Target, a bacterial ACT domain-containing protein: MRTECGGLIERNDLCLVEVLAYRWQPGRSCRILGLFADAGIPLCYLTIGNGADGLRNLALCVSRQHFDATAKLLEVIRADHQPRAVDMREPVTILTLYGPHFYERIALASEVYQALCRDGIDTLSLGSSVNSISVVVAEPDAPAAKASFRKRFIWPE

Starting design, a 64-residue minibinder: MSAQEEFKRRAQAVLETGTPEAIDQVLELFVEYMRNNGSADRIDLAYEVVDGKASLTIKFLPRD

Modelled complex:
């Protein structure tokens, strides 16, 4: 039996930027994001998580039209904040499943992740909110990811 | 009230003070709300603590 939801939103032609394991300092995460804001690069997606030992991880998505500008910012981030890794992957797609009661299903984000895992699809980032779950996948994997979601979810087209 | 609902009610009363520094005071009210409101997209904001590790997610969704 498939779970009903409100729909699926697909955003293609994106870059995923990851800034991994940078040491927390007051204002540092804001300064990193400020680089994008000051360069006029809109974000499509952002997640920040605390890791072990005072380290932090950040992932964000921008349109590929901003690839060159973003690449320059990654050099600044490397120089100024010494993360363990700064990576950019492209092209990527964000797939967002949404519905009015998504947060009420405690394991729903795990179900989404496991569905992709079972079908051999690498989830590059996952972020949930009150009414939606978003995954970032390599753009060539987007059709297979949607097929994987169709096994577990039903939504109007 | 807007300015995206006064950046989501001062980022949910600074994420109900889940300290320390409530993910940098919600990224200094999300980089001064994207340096003066550059996006038409709807912002969804989520904060989670799992196994003592906090994370913040901000999504940009199309308006209905």

The site centres on a target strand edge, Cys44 to Asn50, which pairs with the binder's second strand. On one side lies a largely hydrophobic patch around target Leu33, Ala37 and Leu43; on the other is a polar surface carrying target Ser128, Ser129, Ser132 and Ser134. All structures and outcomes here are computed predictions, not laboratory measurements. Each step modifies the template, the best design so far.

Step 1 introduces D44E and S55K, and predicted binding is improved. Asp44 hydrogen-bonds to target Ser129, while the longer Glu44 also reaches Ser132. Where Ser55 makes little contact, Lys55 lies against target Thr47 and bonds to the Leu126 backbone. Extra reach plausibly helps at either position, and both substitutions enter the template.

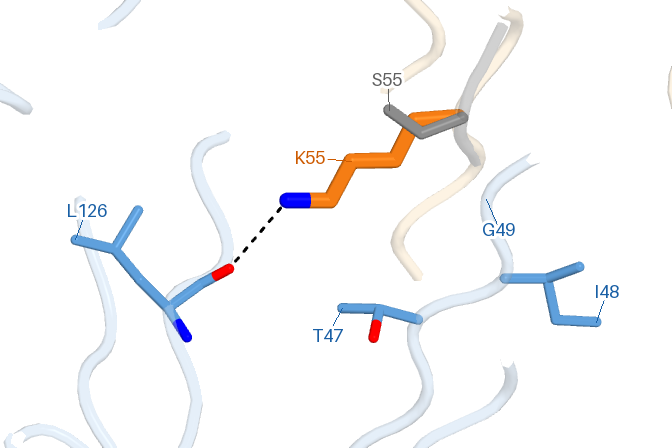
S55K beside target Thr47 and Leu126, with the old side chain gray, the new one orange and target residues blue. Throughout, dashed lines are the polar contacts of just the one model drawn; the discussion ignores those that don't recur across predictions.

Step 2, A54V with L61K, brings a large predicted loss. In the template, Ala54 pairs its backbone with target Asn50 and Leu61 rests on target Thr96. The variant cannot be placed reliably, so its contacts offer no explanation.

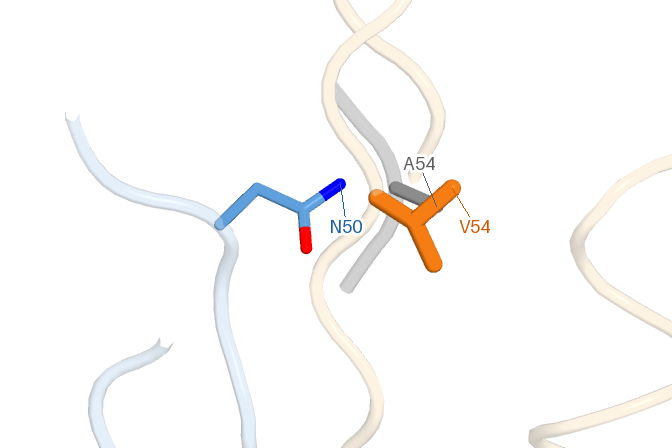
A54V beside target Asn50.

Step 3 combines F30L and A54Y and is predicted to strengthen binding. Tyr54 keeps the backbone pairing while adding packing against target Gly49 and Asn50 and a hydrogen bond to Arg56. Leu30 gives up the phenylalanine's contact with target Leu43 and Leu46. The tyrosine may outweigh that loss, though neither change is tested alone. Both are carried forward.

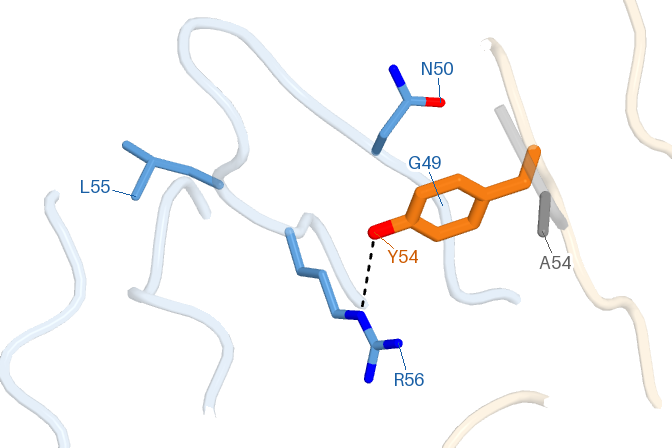
A54Y beside target Gly49, Asn50 and Arg56.

In step 4, L27Y and T57Q make predicted affinity fall sharply. The template's Leu27 sits against target Leu33 and Ile48, and its Thr57 against target Thr47 and Gly127. Larger side chains might crowd these spots, but no dependable model of the complex emerges to show it.

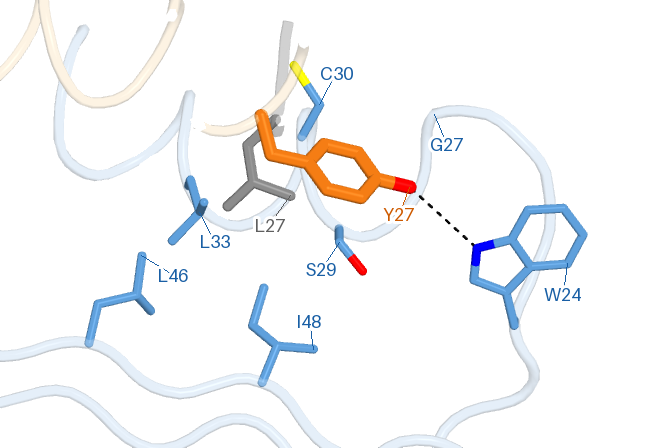
L27Y near target Leu33, Leu46 and Ile48.

With E44T and K59S, step 5 is expected to give a much weaker binder. Glu44 and Lys59 both hydrogen-bond to target Ser129 and Ser132, and the lysine also reaches Ser134. Thr44 and Ser59 only graze this surface, suggesting that polar groups need enough length to engage it.

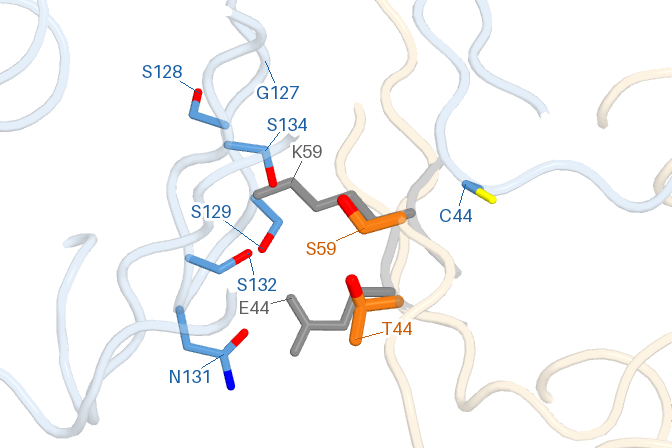
K59S and E44T facing target Ser129, Ser132 and Ser134.

Step 6 makes K55R, L56V and F60H, and predicted binding is greatly reduced. Arg55 trades the lysine's contacts with target Thr47 and Leu126 for Gly49. Val56 preserves strand pairing, and His60 still meets target Leu43 and Cys44 but loses the backbone bond to Arg11. The blame cannot be divided among them.

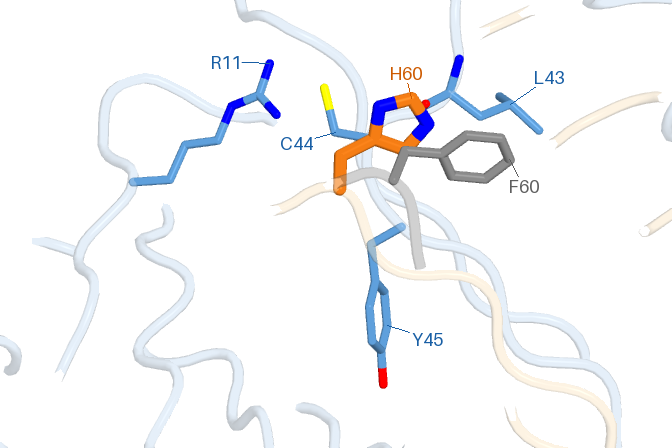
F60H near target Arg11, Leu43 and Cys44.

Step 7, with L27A, G52D and K59N, yields a predicted gain. Asn59 sheds the lysine's packing yet still bonds to target Ser129, Ser132 and Ser134; an amide suits hydroxyls because it both donates and accepts hydrogen bonds. Ala27 loses the leucine's packing, but binder Ile23, Val31 and Met34 gain contact with target Ile48, Cys30 and Phe36, respectively, perhaps by settling closer. Position 52 remains peripheral. All three substitutions join the template.

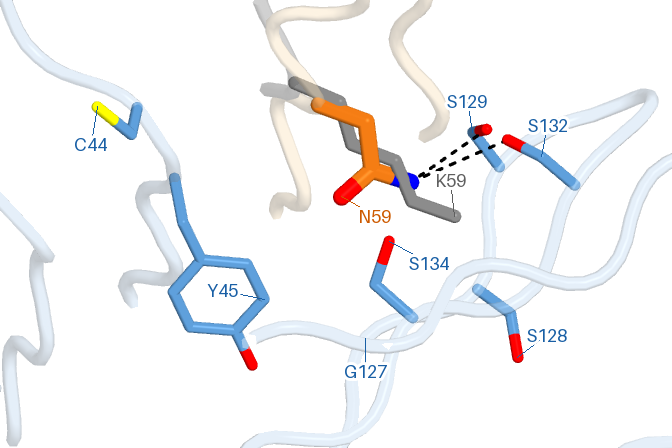
K59N facing target Ser129, Ser132 and Ser134.

Step 8 pairs D24E with E44K and is predicted to weaken binding. Glu24 retains the aspartate's links to target Trp24 and Arg56 and adds Ser29. Lys44, however, loses the bonds to target Ser129 and Ser132, which seems the likelier cost.

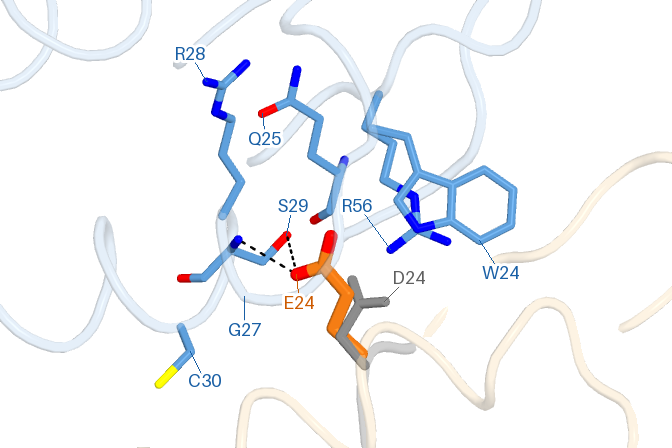
D24E near target Trp24, Ser29 and Arg56.

After V14A and L61I in step 9, predicted binding is essentially unchanged, and the template stands. Position 14 lies off the interface, and Ile61 loses the leucine's packing on target Thr96. Binder Tyr54 also loses contacts with target Gly49 and Arg56, so these may be dispensable.

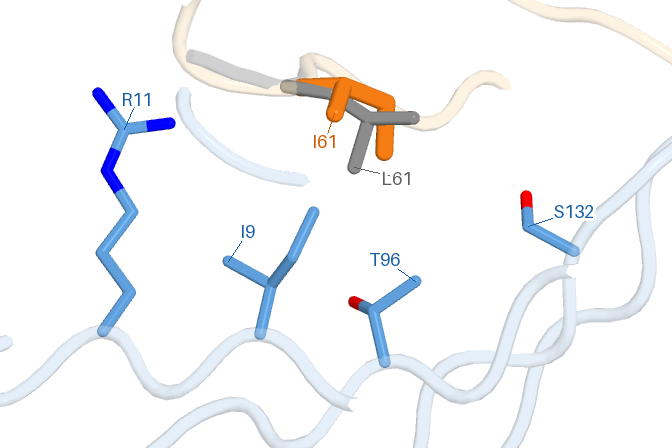
L61I near target Ile9, Thr96 and Ser132.

Step 10 brings I23Y, K53S and Y54H, with a large predicted loss. His54 keeps its pairing with target Asn50 but, unlike tyrosine, does not cover Gly49 or Arg56. Tyr23 stays on target Ile48 and extends to Asn50 and Arg56, possibly intruding on the space used by position 54. Position 53 has little contact either way.

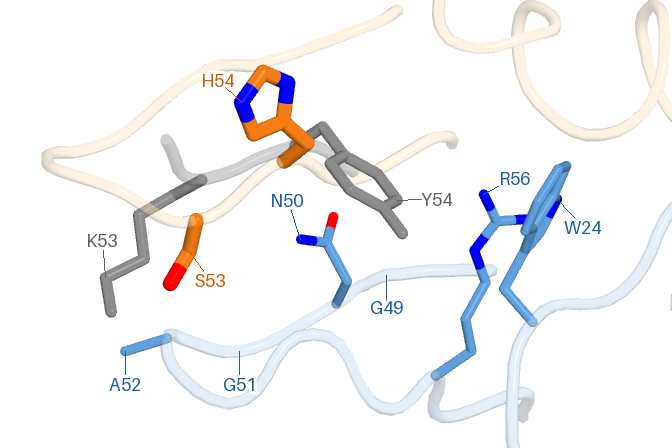
Y54H and K53S near target Gly49, Asn50 and Arg56.

P20E and A46G, in step 11, leave predicted affinity about level and are not kept. Glu20 rests on target Trp24 as proline does, while Gly46 loses the alanine's contact with target Ser129. New bonds from binder Asp24 to target Ser29 may compensate.

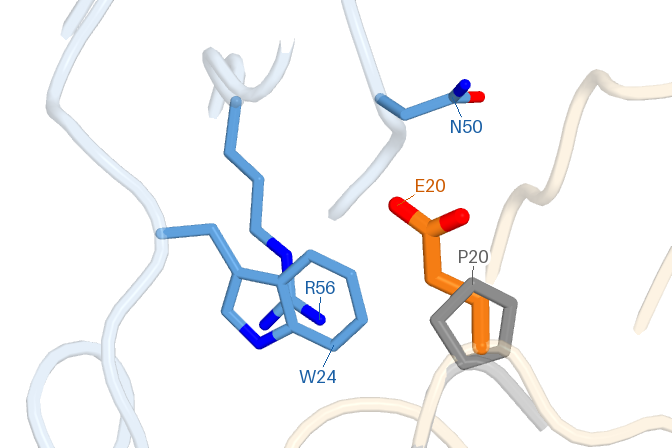
P20E beside target Trp24.

Step 12 tries P20D with L45A, and predicted affinity falls steeply. Asp20 loses the contact with target Trp24 that proline and glutamate both provide. Position 45 hardly meets the target in either form, so any cost of trimming it may arise within the binder's own fold.

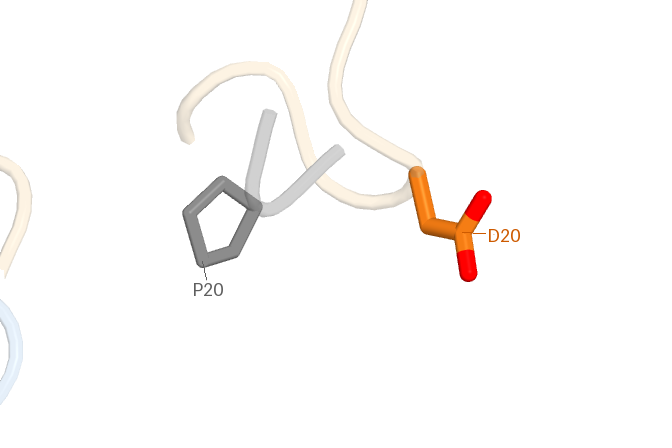
P20D, with the old binder laid onto the new pose.

Step 13 combines R9A, R42D and L61I for no appreciable predicted change, leaving the template in place. Positions 9 and 42 make no lasting target contact before or after. Ile61 again loosens the packing on target Thr96, apparently at little cost.

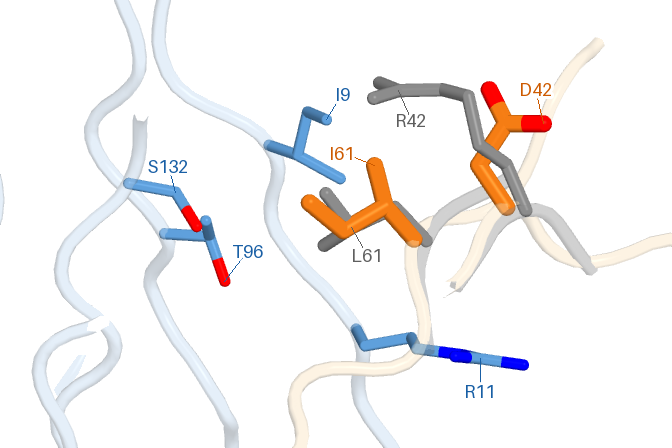
L61I and R42D, shown with target Ile9, Arg11 and Thr96.

Step 14, T57I with F60I, is expected to produce a weaker binder. Ile57 packs as threonine does but has no hydroxyl to bond with the target Ser128 backbone. Ile60 holds target Leu43 and Cys44 while losing the ring's contact with Tyr45. Either loss could matter.

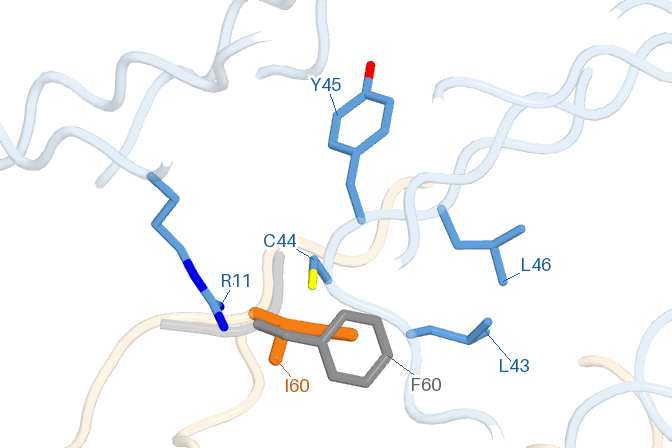
F60I near target Leu43, Cys44 and Tyr45.

In step 15, R35E and L56Y are predicted to weaken binding greatly. Arg35 forms a salt bridge with target Asp38, whereas Glu35 puts like charges together, a plausible penalty. Tyr56 adds packing on target Ile48 to the existing backbone pairing, but elsewhere binder Asp41 loses its salt bridge with target Arg11.

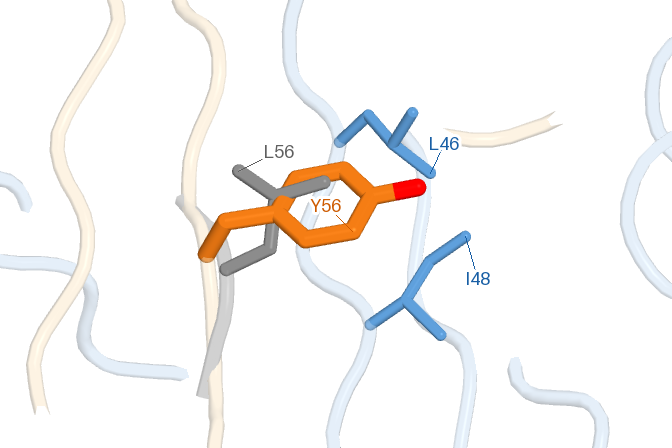
L56Y beside target Leu46 and Ile48.

Step 16 introduces V31H and Y54W, and predicted binding is strongly reduced. Val31 nestles against the target helix from Cys30 to Ala37, while the larger, more polar His31 finds no stable contact. Trp54 retains most of the tyrosine's contacts, but the binder shifts and loses interactions with target Trp24. Added bulk at either position could drive that movement.

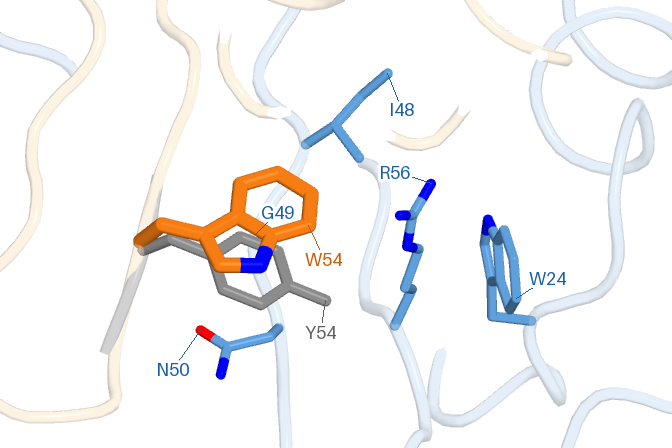
Y54W near target Ile48, Asn50 and Arg56.

Step 17 makes D24P, K55Y and F60W, for a large predicted loss. Pro24 cannot reproduce the aspartate's hydrogen bond to target Trp24 or its salt bridge with Arg56, and Tyr55 leaves target Thr47 and Leu126 for Gly49. Trp60 extends its packing to target Leu46, which apparently cannot offset the polar losses.

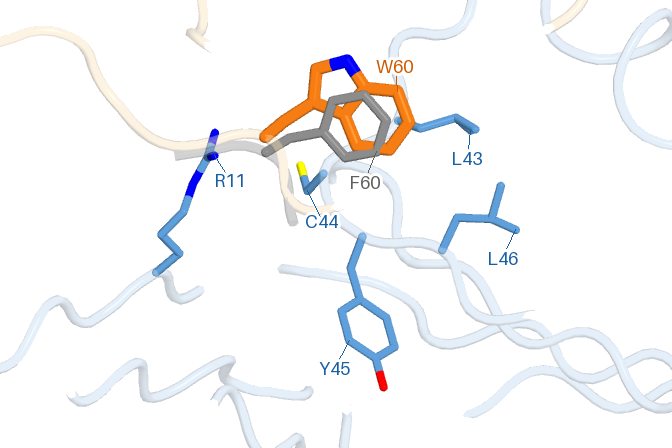
F60W near target Leu43, Tyr45 and Leu46.

With E21Q and I23F, step 18 is expected to give a far weaker binder. Gln21 still meets target Trp24, and Phe23 still meets target Ile48. Binder Tyr54 loses contacts, but similar losses are tolerated in steps 9 and 11, so the contacts leave this result largely unexplained.

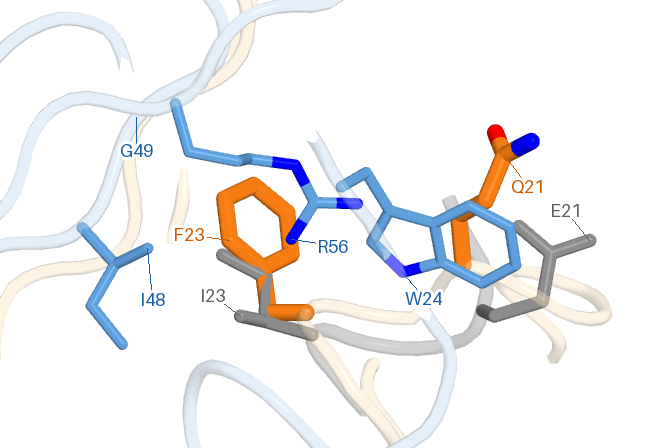
I23F and E21Q near target Trp24 and Ile48.

Step 19 pairs E44R with L45E, and predicted affinity falls sharply. The variant has no reliable placement on the target. Removing Glu44's bonds to the target serines may contribute, as may putting a charge at position 45, where leucine scarcely meets the target and might support the fold.

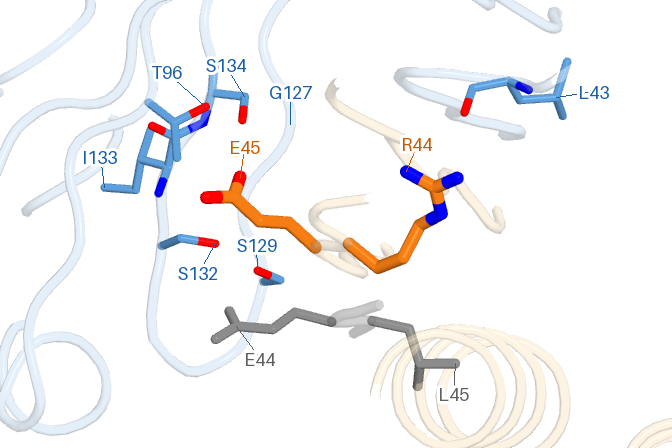
E44R and L45E laid onto the earlier pose, near target Ser129 and Ser132.

The best design is the template from step 7, carrying L27A, F30L, D44E, G52D, A54Y, S55K and K59N. It is expected to be a much stronger binder than the starting design, and its interface is modelled with confidence.

Final design: MSAQEEFKRRAQAVLETGTPEAIDQVAELLVEYMRNNGSADRIELAYEVVDDKYKLTINFLPRD

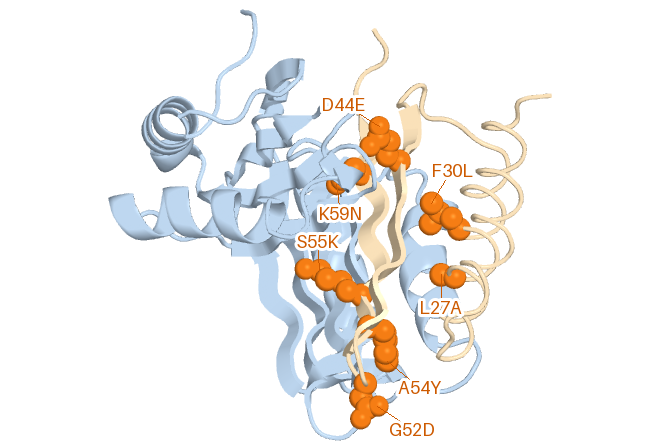
The final complex, with the target pale blue, the binder pale orange and side chains that differ from the start as orange spheres.

The predictions favor a binder whose positions 54, 56 and 58 pair through the backbone with target Asn50, Ile48 and Leu46. Side-chain preferences are inferences, since every step changes several residues. Along that strand, they point to Tyr54 over target Asn50, Lys55 reaching target Leu126, and Phe60 against target Leu43 to Tyr45. The target's serine-rich surface suits hydrogen-bonding partners with adequate reach, here Glu44, Thr57 and Asn59. Its hydrophobic side suits aliphatic residues such as Ile23, Val31 and Met34, with alanine sufficient at 27. Around the rim, binder Asp24, Arg35 and Asp41 complement target Arg56, Asp38 and Arg11.

The predictions argue against aromatic rings at binder positions 23, 27 and 31, threonine or a positive charge at 44, serine at 59, and an acid facing target Asp38. They also favor keeping binder Leu45 despite its slight contact, and keeping Tyr54 over valine, histidine or tryptophan. Binder positions 9, 14 and 42 appear more forgiving.